# Fitting a minibinder to a mixed surface on an ABC transporter protein

A surface that mixes greasy side chains with charged ones poses a chemical problem: a binder must cover the nonpolar parts while leaving nearby charges a partner or access to water. The site studied here, on an ABC transporter ATP-binding protein from Rhodobacterales, is such a surface. All structures and binding outcomes below are predictions from modeling, not measurements.

Target sequence: MISLQINEKSFADQIIFKAFAFSLKRGQRIGLMGPSGVGKTTLMRIIAGLDKNFDGTRHIDGRLAMMFQEPTLIPWLSVRDNLSITARANEAAIQAALCTVGLADKIEAFPDTLSLGQQRRIALVRAWLYPHDCLLLDEPFASLDHDNQAVVREHLQLILQDPSVAAVIVSHNQYELEGLVDEIVDLEYV

Starting binder, 63 residues: SVERRKEIIRKLAGERKFPNREEMIKEIARENVKKMTEGMGIPEEYDELVERAIKEEEEIFSQ

A model of the two together, with the target as the first chain:
Amino acid sequence: MISLQINEKSFADQIIFKAFAFSLKRGQRIGLMGPSGVGKTTLMRIIAGLDKNFDGTRHIDGRLAMMFQEPTLIPWLSVRDNLSITARANEAAIQAALCTVGLADKIEAFPDTLSLGQQRRIALVRAWLYPHDCLLLDEPFASLDHDNQAVVREHLQLILQDPSVAAVIVSHNQYELEGLVDEIVDLEYV
Amino acid sequence: SVERRKEIIRKLAGERKFPNREEMIKEIARENVKKMTEGMGIPEEYDELVERAIKEEEEIFSQ
Repeated sequence: MISLQINEKSFADQIIFKAFAFSLKRGQRIGLMGPSGVGKTTLMRIIAGLDKNFDGTRHIDGRLAMMFQEPTLIPWLSVRDNLSITARANEAAIQAALCTVGLADKIEAFPDTLSLGQQRRIALVRAWLYPHDCLLLDEPFASLDHDNQAVVREHLQLILQDPSVAAVIVSHNQYELEGLVDEIVDLEYV
Repeated sequence: SVERRKEIIRKLAGERKFPNREEMIKEIARENVKKMTEGMGIPEEYDELVERAIKEEEEIFSQ
């Protein structure tokens, strides 16, 4: 479903990728790790089609939904409306999804009243409710305390029981990926 | 609430001048929907989602 060949990708005169290949099969789950600045977010943006400035080829067969580090919630929409604008889900589905991430009581709240970690969980639910064949999750556990990390992890495990859903999960912590992915790809500086 | 949503939109507009309220709503919606669709990796949905966001803002100001 994803086939990517990067002959060269540079940023600010630094080569980020050279002769790099990435592939993902339908239903496959890959964890993406590596040190800060190695190109994890850049790779996710290339996969998503948001960064086309590279030498190589990109082939995607299916729908992608991404959760970036920045939540990108629409500030004048409630949590409910942020989820409904893209998901086309009914009220019950929105409430159930918020319950899975421990935010059912925030359905009427506005983004500026929420912590960054709460906003990120809502962005995760938004990506999940959007029709997709593959989830691209950029540090989905970041800005969460221990209890909330456990909640999110448990519900990601349930989502990923669907054999048709592929995923690429960026994390700096291997323990966050345990039980969620079939394989870990560790990026290295060029 | 309606008044909360209006306040947020006015803050996003800031000191910028717009020909009318309709154009203010459209510009603010375009800016934020662009961020959202790029943040979700769904840039192809931009036009549809801008229209939905504008509709919801117009309903707010009609109350």

The binder's first two helices met the target's Pro75 and Trp76. The end of helix 2 reached the target strand carrying Met66, while helix 3 ran past the target's Asp81, Ile85, Arg88 and Tyr130. Each step made one or two swaps in the incumbent, the best design so far, and was compared with it.

## 1. Arg5Trp and Gly41Glu

The variant carrying Arg5Trp and Gly41Glu was predicted to bind less strongly than the incumbent. In helix 1, Arg5 had formed a salt bridge with the target's Asp81 and rested on Phe110, while Gly41, in a loop, grazed the target's Leu50 and Met66. The variant could not be placed reliably. Losing the charge pair or putting an acid beside nonpolar residues could each explain this.

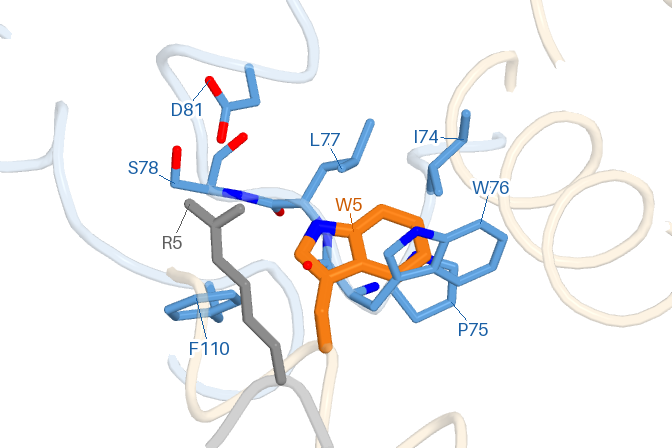
Arg5Trp laid onto the earlier pose near Trp76, Asp81 and Phe110, with the old side chain gray, the new one orange and target residues blue. Dashes in these pictures mark polar contacts in a single prediction; the text follows the consensus of the predictions, so the two can differ.

## 2. Met40Gln

Met40Gln made predicted binding weaker. In helix 2, Met40 had lain against the target's Thr86, Arg126 and Tyr130, its backbone hydrogen-bonded to that of Met66. With glutamine, no trustworthy pose emerged. The lengths are similar, so the likelier trouble was burying a polar amide.

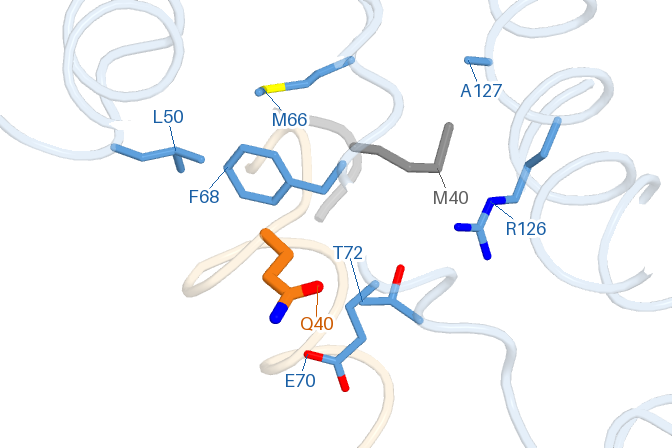
Met40Gln laid onto the earlier pose, with the target's Met66, Phe68 and Arg126.

## 3. Gly39Pro

In the Gly39Pro variant, modeled recognition of the target was poorer. Gly39, in helix 2, had only brushed the target's Met66, Met67, Phe68 and Thr72, and the variant's placement was uncertain. Proline lacks an amide hydrogen and may have distorted the helix beside Met40's backbone hydrogen bond.

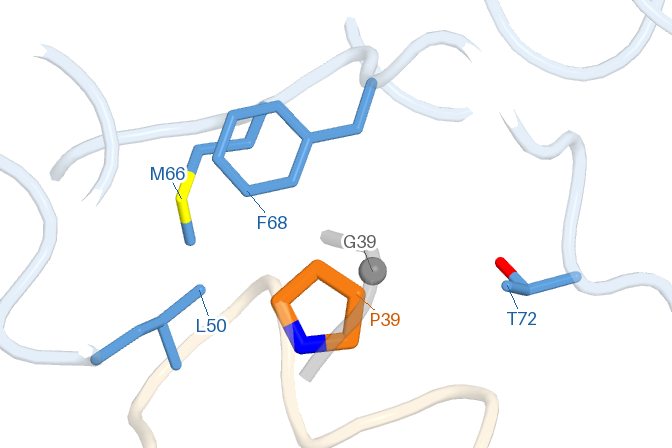
Gly39Pro beside the target's Met66, Phe68 and Thr72.

## 4. Gly39Arg and Met40Tyr

The swaps were Gly39Arg and Met40Tyr, and the predicted hold on the target was looser. A long cation replaced the glycine near the target's Phe68, and a rigid ring replaced the methionine against Thr86 and Tyr130. No dependable complex was found. Crowding was plausible at either position.

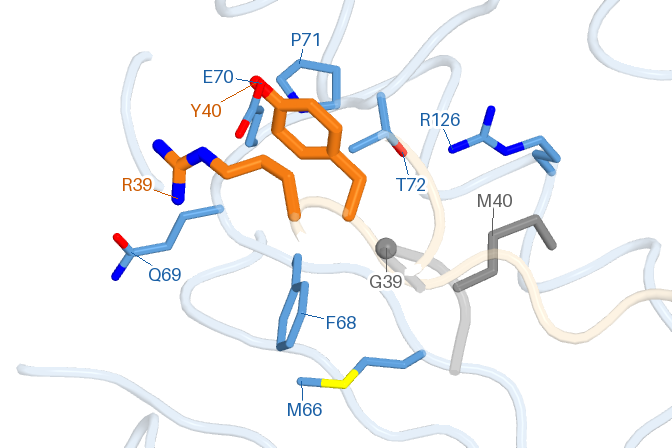
Gly39Arg and Met40Tyr laid onto the earlier pose, near the target's Met66, Phe68, Thr72 and Arg126.

## 5. Ile8His and Ala29Gln

When Ile8His and Ala29Gln were introduced, the predicted complex was weaker. Ile8 in helix 1 had covered the target's Pro75, Trp76 and Phe110, and Ala29 in helix 2 also touched Trp76. The variant's binding mode was unresolved. Both swaps brought polarity to a ring-rich patch, though neither could be blamed individually.

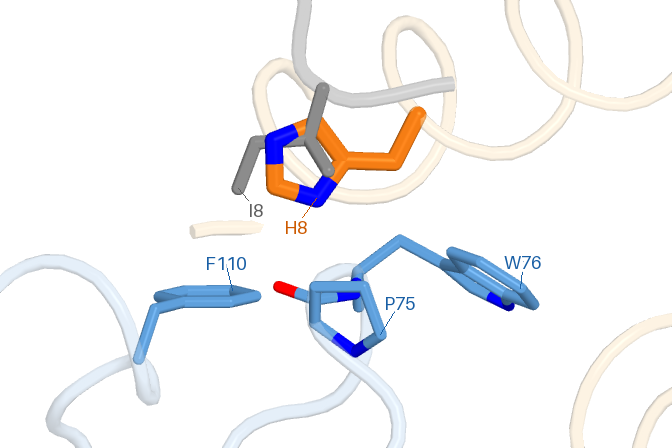
Ile8His with the target's Pro75, Trp76 and Phe110.

## 6. Glu38Gln

The complex bearing Glu38Gln was predicted to be looser than the incumbent's. Glu38, in helix 2, had leaned on the target's Leu50, and the variant had no convincing pose. The swap removed a charge while keeping nearly the same shape, so that contact did not explain the result.

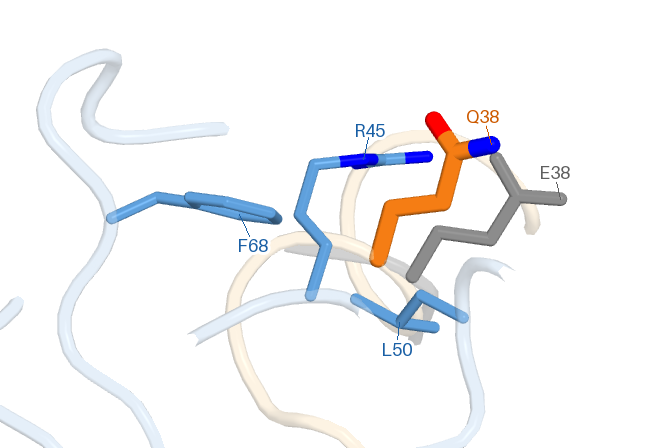
Glu38Gln near the target's Arg45, Leu50 and Phe68.

## 7. Leu49Asn

The Leu49Asn variant was expected to bind less strongly than the incumbent. Leu49, in helix 3, had sat against the target's Thr86, whereas the variant could not be positioned with confidence. Asparagine offers less nonpolar surface and suits helices poorly, and either may have mattered.

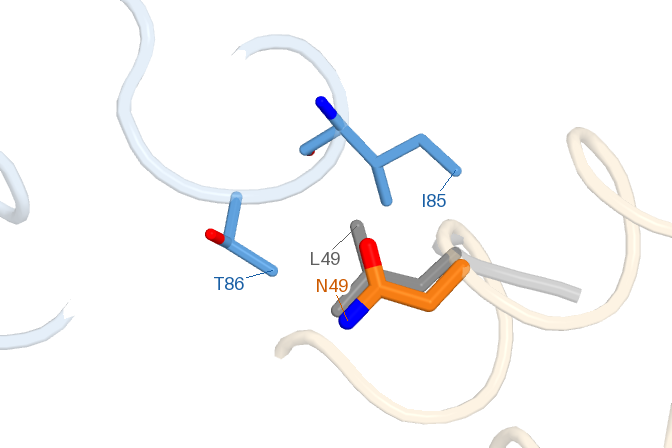
Leu49Asn beside the target's Ile85 and Thr86.

## 8. Met40Asn

Met40Asn weakened computed binding, again leaving the pose in doubt. Asparagine is both shorter and more polar than methionine. Together with the glutamine result, this suggested that the space among the target's Thr86, Arg126 and Tyr130 preferred a long nonpolar chain.

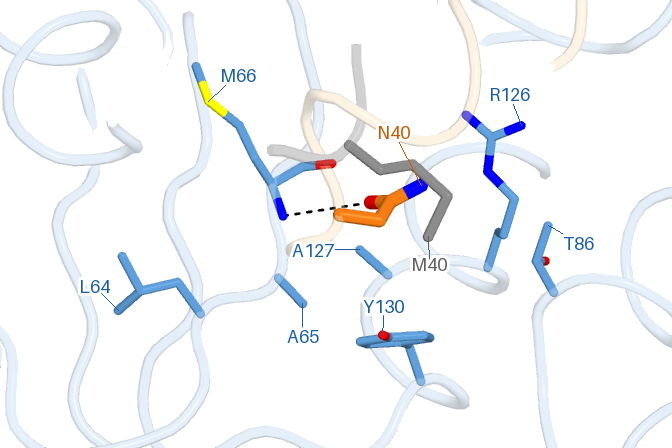
Met40Asn among the target's Met66, Thr86, Arg126 and Tyr130.

## 9. Ile28Gln

With Ile28Gln, predicted recognition of the target was poorer. Ile28, in helix 2, had pressed against the target's Trp76, and no reliable arrangement was found for the variant. An amide was probably a poorer cover for the indole ring than a branched hydrocarbon.

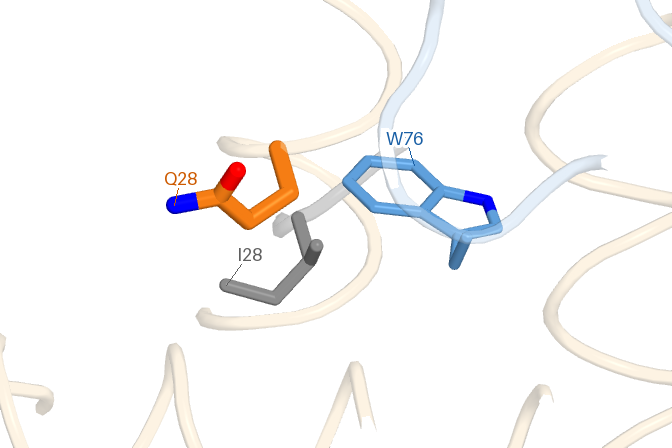
Ile28Gln next to the target's Trp76.

## 10. Glu45Tyr

The swap was Glu45Tyr, and the modeled grip on the target loosened. Glu45, in helix 3, had both touched and hydrogen-bonded to the target's Tyr130. The variant's position was unclear. Tyrosine can hydrogen-bond too, but its bulkier, neutral side chain presumably could not stand in for the carboxylate.

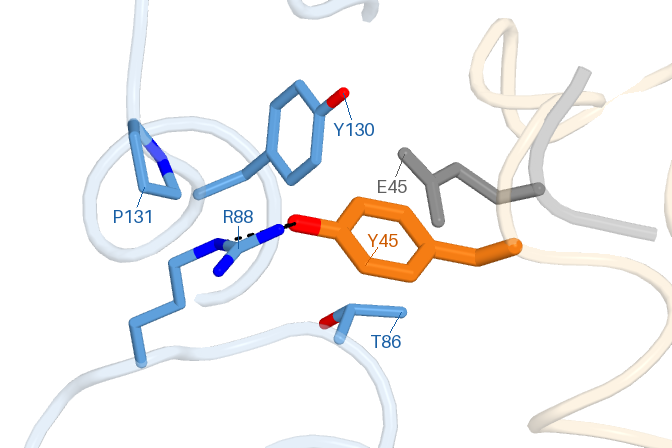
Glu45Tyr near the target's Thr86, Arg88 and Tyr130.

## 11. Ile28Thr

When Ile28Thr was introduced, the computed complex was weaker, with no credible pose. Threonine keeps isoleucine's branching but is smaller and carries a hydroxyl. Like glutamine, it pointed to a need for nonpolar surface against the target's Trp76. The starting design remained the incumbent.

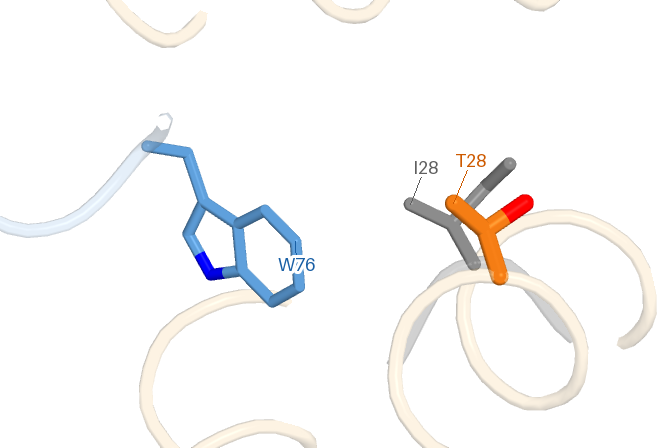
Ile28Thr laid onto the earlier pose, beside the target's Trp76.

## 12. Gly39Ala and Glu56Lys

The complex bearing Gly39Ala and Glu56Lys was predicted to be far tighter than the incumbent's. Where glycine had scarcely reached the target, Ala39 settled against Thr72. In helix 3, Glu56 had placed a negative charge near the target's Asp81; Lys56 instead lay against that aspartate and formed a salt bridge. Elsewhere, the binder's Met36 lost contact with Ile85, and its Glu48 lost a salt bridge to Arg88.

Turning repulsion into attraction probably helped. So might alanine's methyl group, which stabilizes helices without proline's backbone constraint or arginine's bulk. The credit could not be divided, and both swaps were carried forward.

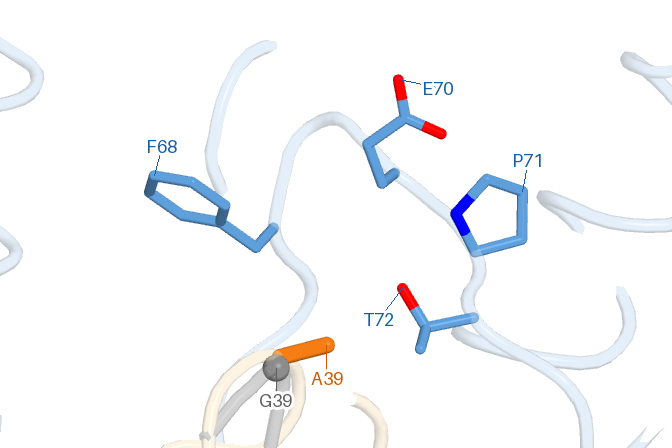
Gly39Ala near the target's Phe68, Pro71 and Thr72.

## 13. Leu12Ala

The Leu12Ala variant was predicted to bind less strongly than the incumbent. Leu12, in helix 1, had covered the target's Pro75 and Trp76, but alanine made no lasting contact. The binder's Arg5 gained a hydrogen bond to the backbone of Trp76, which apparently did not repay the lost packing. Leucine stayed.

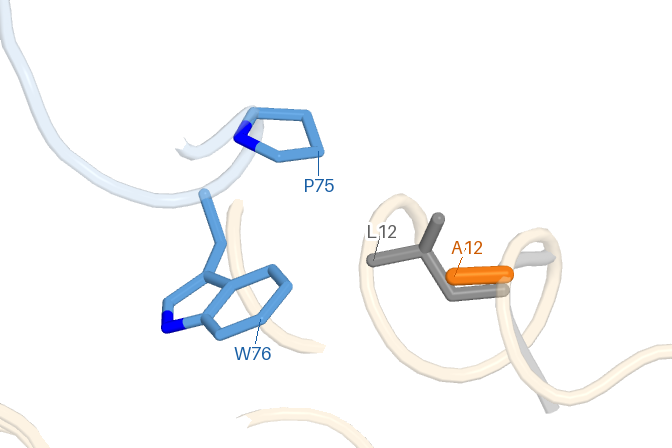
Leu12Ala beside the target's Pro75 and Trp76.

## 14. Arg52Ile

Arg52Ile made predicted binding stronger. In helix 3, Arg52 had rested on the target's Ile85 and hydrogen-bonded to its backbone, but also held a positive charge close to Arg88. Isoleucine kept the packing and shed both the hydrogen bond and the like-charge pairing. Relief from repulsion likely outweighed the lost bond, and this variant became the incumbent.

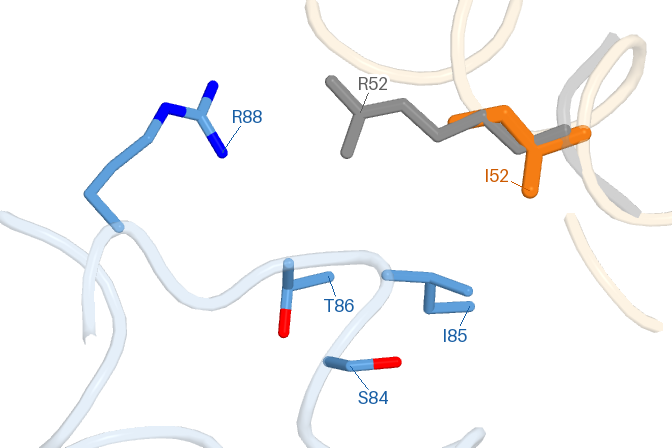
Arg52Ile with the target's Ser84, Ile85, Thr86 and Arg88.

## 15. Met40Tyr and Lys56Ala

In the variant with Met40Tyr and Lys56Ala, predicted recognition was far poorer, and no firm pose emerged. Lys56 had touched the target's Leu77 and paired with Asp81, a salt bridge that alanine cannot make. Tyrosine may also have fitted badly in Met40's place against Thr86, Arg126 and Tyr130. The two effects could not be separated, and neither swap was kept.

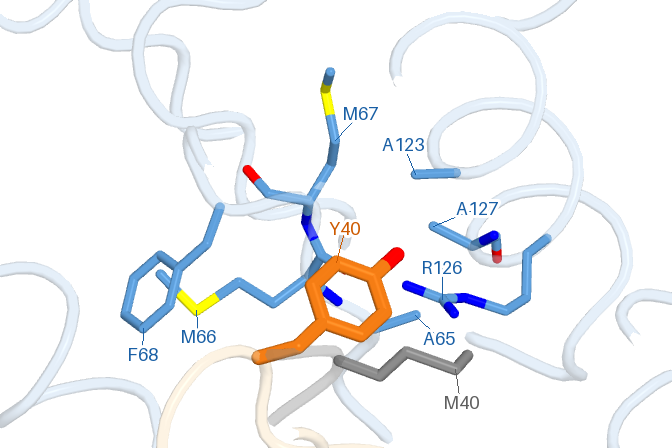
Met40Tyr laid onto the earlier pose, near the target's Met66, Phe68 and Arg126.

## 16. Glu57Met

The swap was Glu57Met, and the predicted hold on the target tightened. Glu57, in helix 3, had hydrogen-bonded to the target's Trp76 in the starting design, but in the incumbent it merely lay against that residue. Methionine kept the contact, probably giving the ring a better nonpolar partner without the cost of shielding a charge from water. The swap was carried forward.

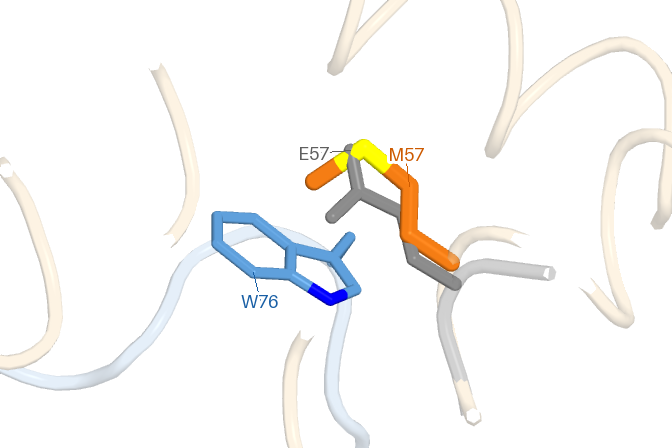
Glu57Met against the target's Trp76.

## 17. Val2Thr

When Val2Thr was introduced, the modeled complex was about as tight as before. Neither valine nor threonine at this helix 1 position made persistent contact with the target, which fitted the neutral result. The incumbent was retained.

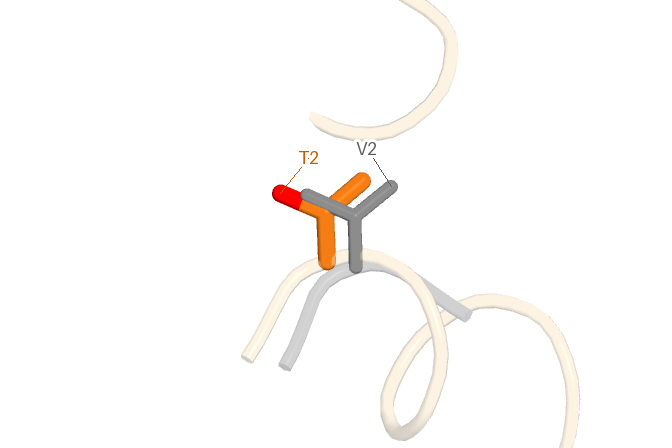
Val2Thr, with no target residue close enough to be drawn.

## The resulting design

The best design came from step 16 and carried Gly39Ala, Arg52Ile, Glu56Lys and Glu57Met. It had a confidently modeled interface and was predicted to bind far more strongly than the starting design.

Final sequence: SVERRKEIIRKLAGERKFPNREEMIKEIARENVKKMTEAMGIPEEYDELVEIAIKKMEEIFSQ

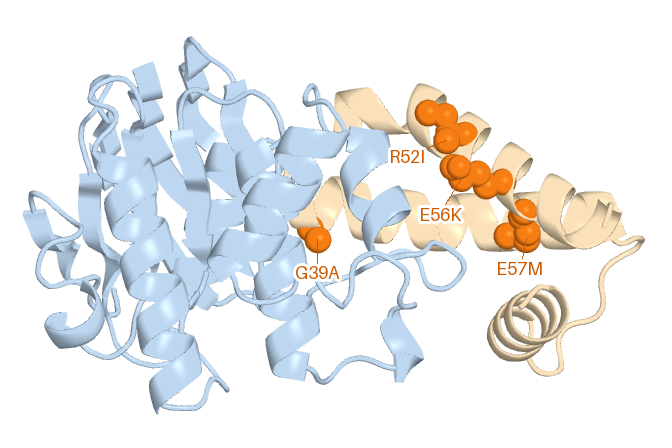
The whole final complex, with the target pale blue, the binder pale orange and the side chains that differ from the start as orange spheres.

## What this target wants from a binder

The predictions favor a largely nonpolar collar around the target's Pro75 and Trp76, supplied here by the binder's Ile8, Ile9, Leu12, Ile28, Ala29, Met57 and Ile60. They also favor nonpolar side chains at binder positions 49 and 52, over the target's Ile85 and Thr86. At position 40 they prefer methionine, which lay against Thr86, Arg126 and Tyr130 while its backbone bonded to Met66. Beside it, a small alanine at 39 appears suitable, though it was introduced only together with Lys56.

Among charges, the models favor a positive residue at 56 facing the target's Asp81, and glutamate at 45, which in the final design engaged both Arg88 and Tyr130. Glu38 was also preferred to glutamine, for unclear reasons.

The predictions argue against polar swaps at 28, 40 and 49, shrinking Leu12, proline at 39, and like charges near the target's Arg88 and probably Asp81. Bulky residues at 39 and 40 also look unfavorable, although they were tried only in paired swaps.